# A nanobody against a Flavonifractor peptidoglycan binding-like domain

How do you grip a surface that is greasy in one place and polar right beside it? That is the problem posed by this site on a peptidoglycan binding-like domain-containing protein from Flavonifractor. Its helices offer leucines and a tryptophan, while a neighboring loop offers amides and backbone groups that need partners once water is displaced.

Here is the target: MYDWTPIPPGGRSAALQPAQAMFLELSQVLNGPQPGPVDGRHSGTSIQNVLWLQRMLGQAQTGVLDGPLFFRLAHLHRLCRRCGGT

And here is our starting nanobody: EVQLVESGGGLVQPGGSLRLSCAASGVTVSTAGVGWFRQAPGKGREFVATHKIGGGIERTNYADSVKGRFTISRDNAGNSVYLQMNSLRAEDTAVYYCLFNELIVRGGMEVRRYWGQGTQVTVSS

Modelled complex:
Amino acid sequence: MYDWTPIPPGGRSAALQPAQAMFLELSQVLNGPQPGPVDGRHSGTSIQNVLWLQRMLGQAQTGVLDGPLFFRLAHLHRLCRRCGGT
Amino acid sequence: EVQLVESGGGLVQPGGSLRLSCAASGVTVSTAGVGWFRQAPGKGREFVATHKIGGGIERTNYADSVKGRFTISRDNAGNSVYLQMNSLRAEDTAVYYCLFNELIVRGGMEVRRYWGQGTQVTVSS
Repeated sequence: MYDWTPIPPGGRSAALQPAQAMFLELSQVLNGPQPGPVDGRHSGTSIQNVLWLQRMLGQAQTGVLDGPLFFRLAHLHRLCRRCGGT
Repeated sequence: EVQLVESGGGLVQPGGSLRLSCAASGVTVSTAGVGWFRQAPGKGREFVATHKIGGGIERTNYADSVKGRFTISRDNAGNSVYLQMNSLRAEDTAVYYCLFNELIVRGGMEVRRYWGQGTQVTVSS
């Protein structure tokens, strides 16, 4: 699915919640991501986690969650489940 | 080549203390999620503690059975992870393993998980 509306810092969208849930799970395994609420509000730790992912991928650190970045996040989440979390 | 070498185990009486060390090479402690697990005879490997840093904030988690008695820490300069174990009980007898989870982004994404060889802790009268 590639019809994502980008979610900028300060934005709000129910579509952000799956990403927030994935970052929460990643924070239990990896250094870098922070646990935060799964509430669809793109503020605080939500922004910090997107910036972290962008930095790890060598991308511009805009804090914007778009479709391509969401797919990269989902891939990373799958890899961490294969490693069998903590 | 990644190597994790645990040390500091031994025989100790109940109520005693031990400090476990995990010296890492081939992986950078500061970029990894780190933890300790343990395995008692005839049982599966169980979670003990984790330490992570995100956004400059340190976070630790502990198994309920060790909360208040054990403290995980890391020394980025010495590329090492520690487990301070106080008020030891017979039930803490196990082989203790350190664990590193490392995200590698080079040509693709990869998450690697490394285990040490283990150090024996025995708590006995």

Numbering runs sequentially along each chain, without an antibody scheme. Every structure and outcome here is computed, and none has been measured. Each round mutates the binder and is compared with the best design so far.

## CDR1, CDR2 and the target's loop

We begin with Gly54Ala in CDR2, where the glycine grazes the target's Gly32, Pro33 and Gln34. Should it be adopted, the target is predicted to be held more weakly. No reliable pose emerges. Perhaps even a methyl crowds this spot, or the backbone needs glycine's flexibility.

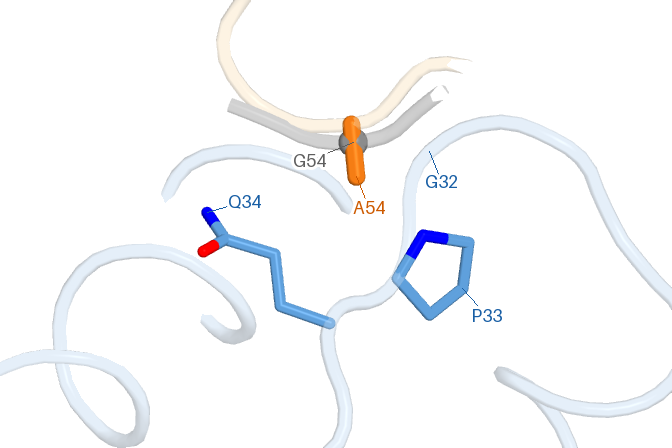
Gly54Ala beside target Gly32, Pro33 and Gln34, with the old side chain gray, the new one orange and target residues blue. Each close-up shows one of several predicted models, with close polar atoms joined by dashes; the description keeps to bonds found in a majority of the models.

Next door is Gly55Phe, replacing a glycine that brushes target Gly32 and Gln34. On this prediction, binding would be about the same. The ring rests against target Gln34, Gln48 and Asn49, and nearby binder residues gain hydrogen bonds to Gln34. Evidently there is room, but added contacts need not pay.

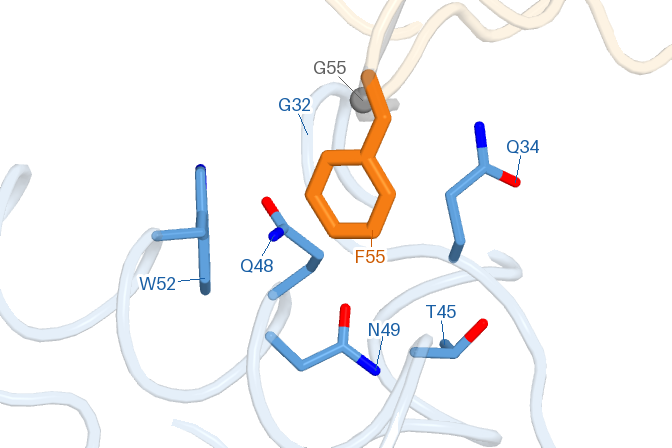
Gly55Phe with target Gln34, Gln48 and Asn49.

In CDR1 we try Ala32Ser, where the alanine just reaches target Asn31. Predicted binding holds roughly steady. Serine makes the same glancing contact, its hydroxyl apparently finding no partner.

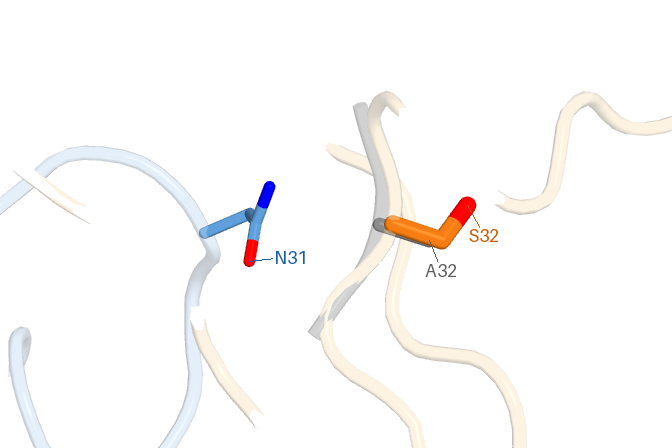
Ala32Ser near target Asn31.

Now Gly54Trp comes with Ile57Leu. The glycine skirts the target's loop, and the isoleucine grazes its Gln34. The computed effect on binding is strongly negative, with no trustworthy pose. Given the alanine result, I suspect the tryptophan, though the leucine is not tested alone.

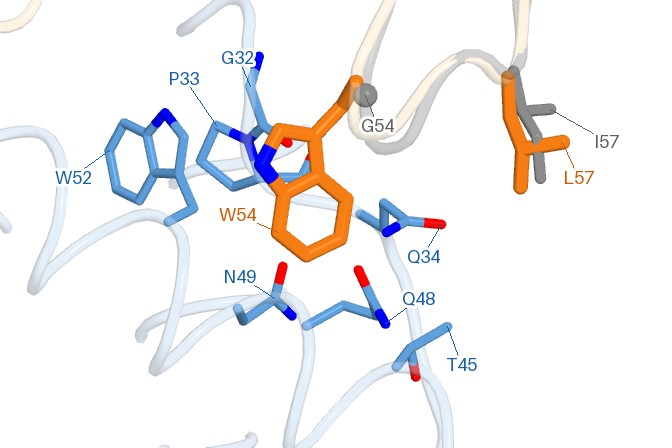
Gly54Trp and Ile57Leu, overlaid on the earlier pose near target Gly32, Pro33 and Gln34.

## CDR3, the helices and the loop's edge

This round combines Ala32Thr, Val105Ile and Glu110Leu. The old residues lightly touch the target at Asn31, at Met56 and Leu57, and at Leu79, respectively. With these on the binder, predicted binding is far down. Without a dependable pose, we cannot say which is responsible.

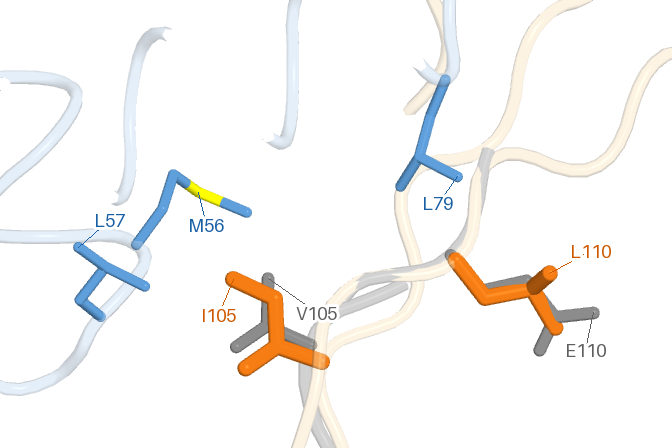
Val105Ile and Glu110Leu with target Met56, Leu57 and Leu79.

Next come Thr50Asn, Lys52Gln and Met109Phe. The threonine has no steady contact. The lysine lies along target Ser27, Gln28 and Val29, hydrogen bonding to Gln28's backbone, and the methionine leans on target Arg72, His75 and Leu76. Should we adopt them, the modelled grip tightens, so all three are carried forward.

Binder Asn50 and Gln52 both bond to that Gln28 backbone. Phe109 keeps target Arg72 and Leu76 and reaches Leu53 and Leu57, plausibly filling the leucine patch better. The backbones of binder Ala32 and Gly107 gain bonds to target Asn31 and Arg72, while binder Arg59 loses its bonds to the target's backbone. The credit belongs to the set.

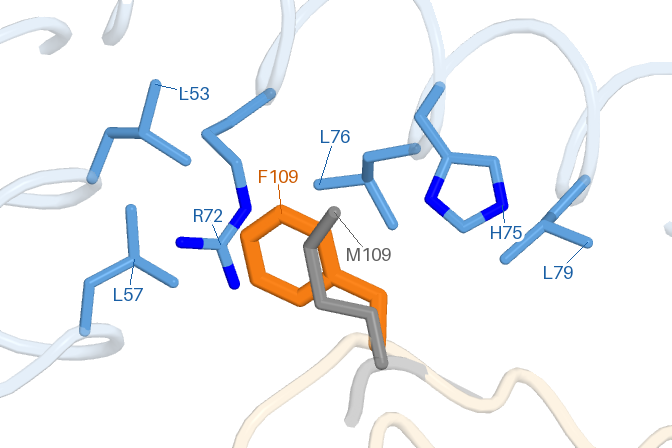
Met109Phe among target Leu53, Leu57, Arg72, His75 and Leu76.

Then comes Arg59Phe, where the arginine now only rests on target Pro35. On this prediction, binding would be stronger, and we keep the mutation. The ring covers target Gln34 and Pro35, while binder Gln52 trades its hydrogen bond for contact with target Val29. An aromatic face probably suits proline better than a charged side chain without a partner does.

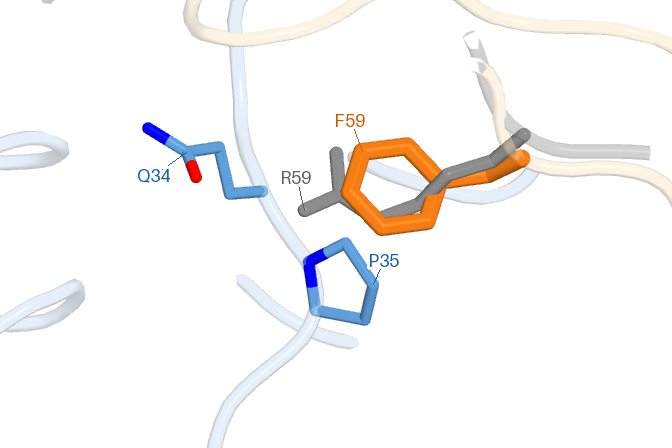
Arg59Phe against target Gln34 and Pro35.

## Along the target's Asn31 loop

Consider Ile53Ser. The isoleucine's backbone hydrogen bonds to target Asn31 and Gly32. Modelled binding worsens. The Gly32 bond disappears, as do binder Ala32's bond to Asn31 and Gln52's packing, suggesting that the branched side chain helps hold this stretch in place.

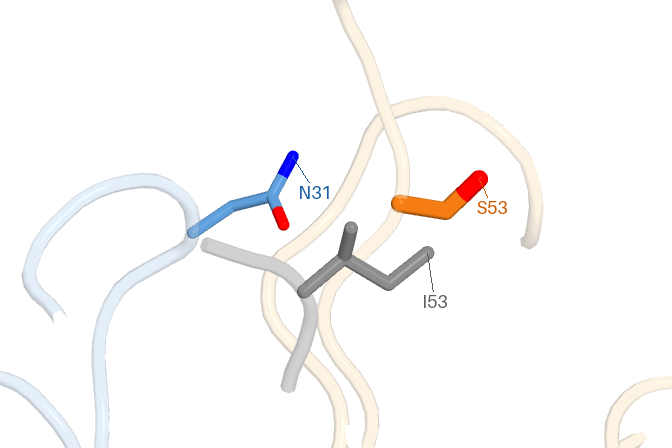
Ile53Ser beside target Asn31.

We make the same swap further along, Ile57Ser, where the isoleucine only skims target Gln34. The predicted effect is about neutral. Serine makes no lasting contact, so this position probably contributes little.

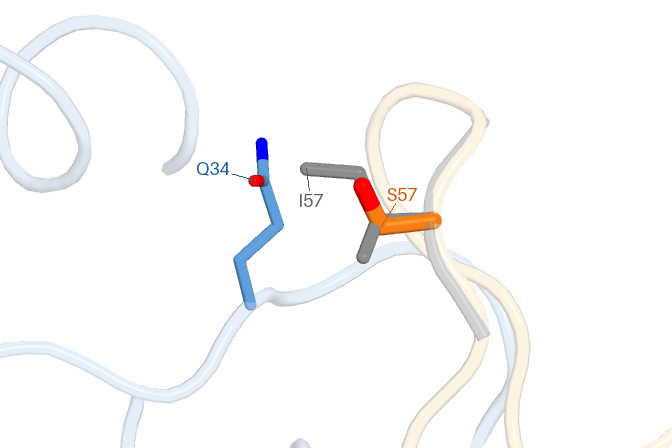
Ile57Ser near target Gln34.

Now take Gly54Ser, Phe59Arg and Gly107Asp. The glycines lightly touch the target's loop and its Arg72, respectively, and the ring covers its Gln34 and Pro35. With this trio, computed binding is sharply down. Serine presses against the loop and bonds to target Pro33's backbone, arginine keeps only Pro35, and aspartate forms no salt bridge with Arg72. Two changes echo earlier warnings, but we cannot divide the blame.

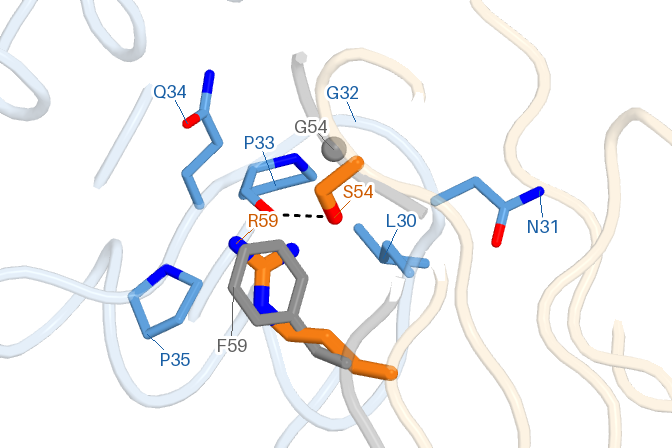
Gly54Ser and Phe59Arg along target Leu30 through Pro35.

The next round pairs Ala32Tyr with Phe59Arg. Alanine's backbone bonds to target Asn31, and phenylalanine again starts on Gln34 and Pro35. Should both be adopted, we expect a weaker hold. Arginine bonds to target Gln34, but binder positions 30 and 32 lose their bonds to Asn31. Framework Phe37 and Phe47 now meet target Val29 and Gln28, as though the nanobody has shifted.

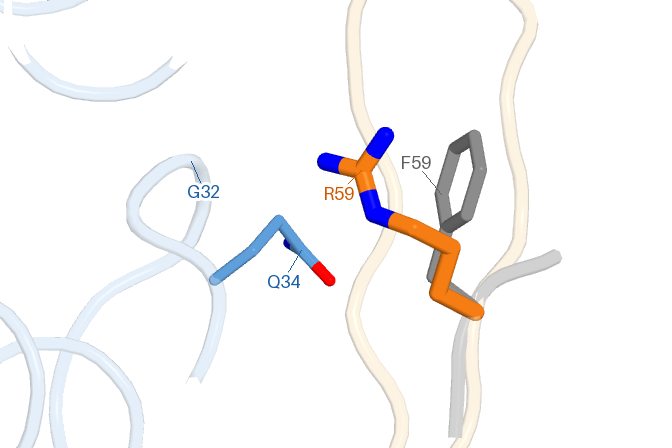
Phe59Arg near target Gly32 and Gln34, with the old binder overlaid on the new pose.

Now Ala32Tyr comes with Glu58Asp, replacing that same Asn31-bonded alanine and a glutamate with no steady contact. On this prediction, binding would be weaker. Aspartate also stays clear of the target, and the same rearrangement appears. The shared tyrosine is the likely cause, perhaps too bulky where serine earlier fitted.

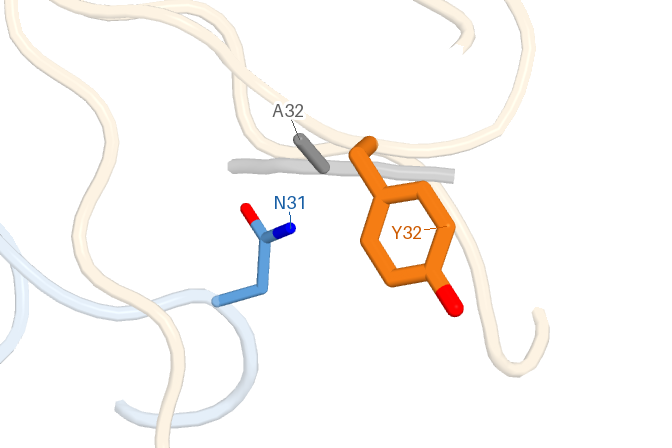
Ala32Tyr near target Asn31, with the old binder overlaid on the new pose.

We revisit Ile53Ser, this time with Asn101Val in CDR3. The isoleucine's backbone holds target Asn31 and Gly32, while the asparagine touches target Val29 and bonds to its backbone. Predicted binding improves, and both mutations are carried forward.

Serine now keeps both backbone bonds and adds a side-chain bond to Asn31, although binder Ala32 loses its own. Valine gives target Val29 a nonpolar neighbor, and binder Gln52 regains its bond to Gln28. Since serine alone fared worse in the same design, valine seems to make the difference, by itself or by letting serine settle.

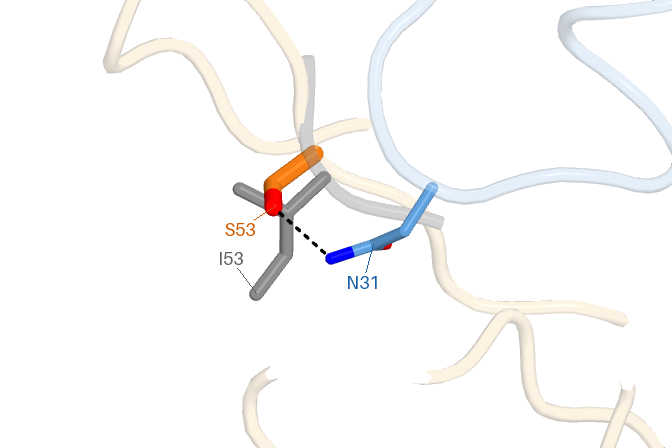
Ile53Ser with target Asn31.

## The leucine patch and the rims

Next are Gly33Ser and Phe109Ile. The glycine brushes target Val29, Leu30 and Asn31, and the ring contacts target Leu53, Leu57, Arg72 and Leu76. The computed effect on binding is negative. Isoleucine picks up Leu79 but loses Leu53 and Arg72. Serine pushes against Leu30 and Asn31, and binder Ser30 and Ser53 each lose a bond to Asn31. Either crowding or a poorly filled patch could explain it.

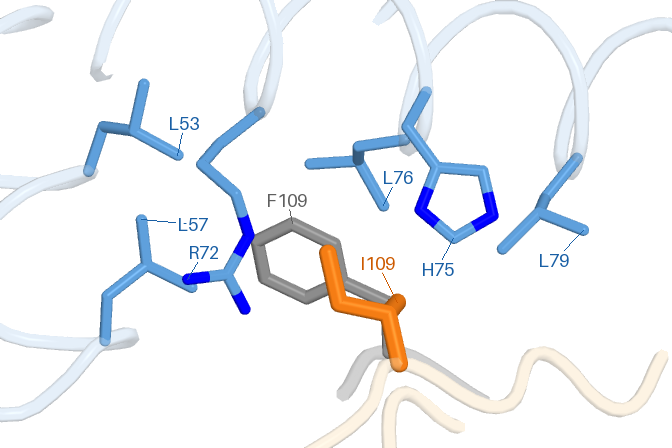
Phe109Ile among target Leu53, Leu57, Arg72, Leu76 and Leu79.

Now Ser53Arg joins Phe109Ser, replacing the hydroxyl bonded to target Asn31 and the ring in the leucine patch. With these on the binder, predicted binding is much lower. Arginine keeps only the backbone bonds, serine hardly reaches the patch, and binder Gly107 releases target Arg72. Leaving those leucines uncovered is probably costly, though the mutations are not separated.

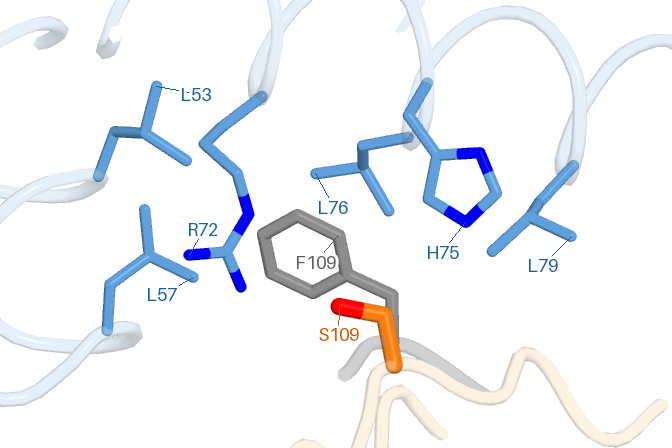
Phe109Ser with target Leu53, Leu57, Arg72 and Leu76.

In CDR1 we try Ser30Val, where serine's backbone bonds to target Asn31. Should it be adopted, the modelled hold is about equally tight. Valine keeps that bond, as you might expect when the side chain takes no part.

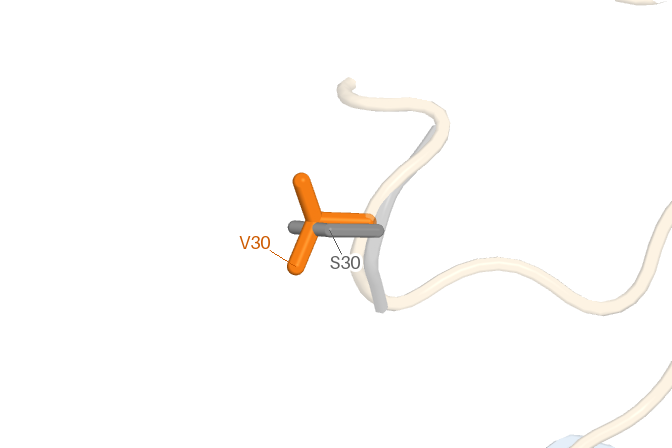
Ser30Val, with no target residue close enough to draw.

Back in CDR3 is Val111Leu, where valine sits against target Leu79 and Cys80. On this prediction, binding would be weaker. Leucine touches the same pair, and binder Val105 even gains contact with target Leu57. The contacts do not explain the loss, though valine's compact shape may fit better.

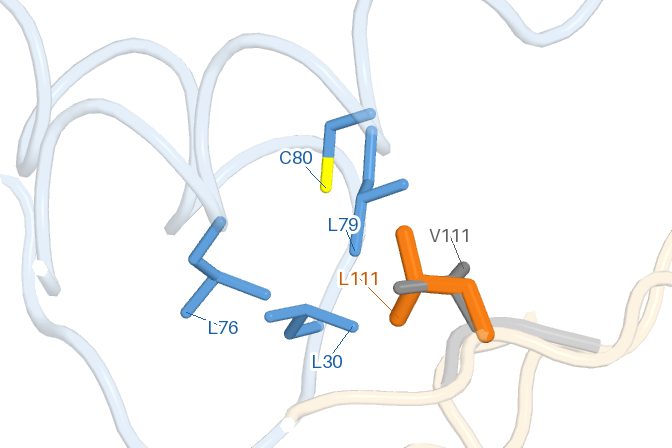
Val111Leu against target Leu79 and Cys80.

## What this target wants

The best design overall carries Thr50Asn, Lys52Gln, Ile53Ser, Arg59Phe, Asn101Val and Met109Phe. It has a confidently modelled interface and is predicted to bind far better than the start.

Its sequence is: EVQLVESGGGLVQPGGSLRLSCAASGVTVSTAGVGWFRQAPGKGREFVANHQSGGGIEFTNYADSVKGRFTISRDNAGNSVYLQMNSLRAEDTAVYYCLFVELIVRGGFEVRRYWGQGTQVTVSS

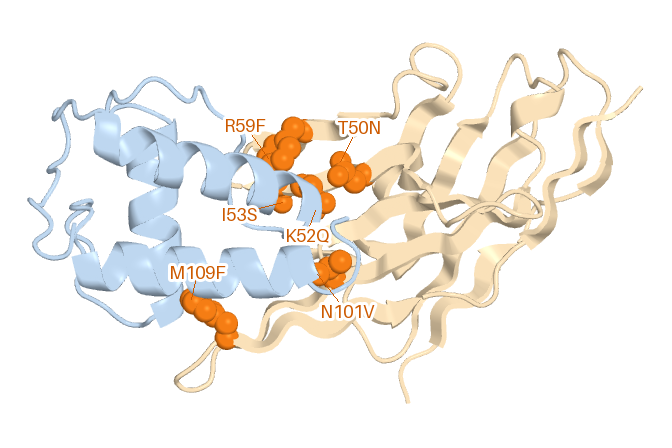
The final complex, target pale blue and binder pale orange, with side chains that differ from the start as orange spheres.

On the helices, the predictions favor nonpolar side chains of the appropriate shape: binder Phe109 in the leucine patch, Val111 on target Leu79 and Cys80, and Val101 on target Val29. Binder Leu103 and Val105, retained from the start, cover target Leu30, Trp52 and Met56.

Around the loop, they favor small or neutral hydrogen bonding groups: binder Asn50 and Gln52 facing target Gln28's backbone, and Ser53 at target Asn31, provided Val101 accompanies it. The binder's Ser30 backbone and Arg74 also hold Asn31, while target Pro35 prefers an aromatic ring at position 59.

Binder positions 30, 55 and 57 tolerate the single swaps tried. The predictions argue against replacing Gly54, adding bulk at 32, returning arginine to 59, shrinking Phe109 or lengthening Val111.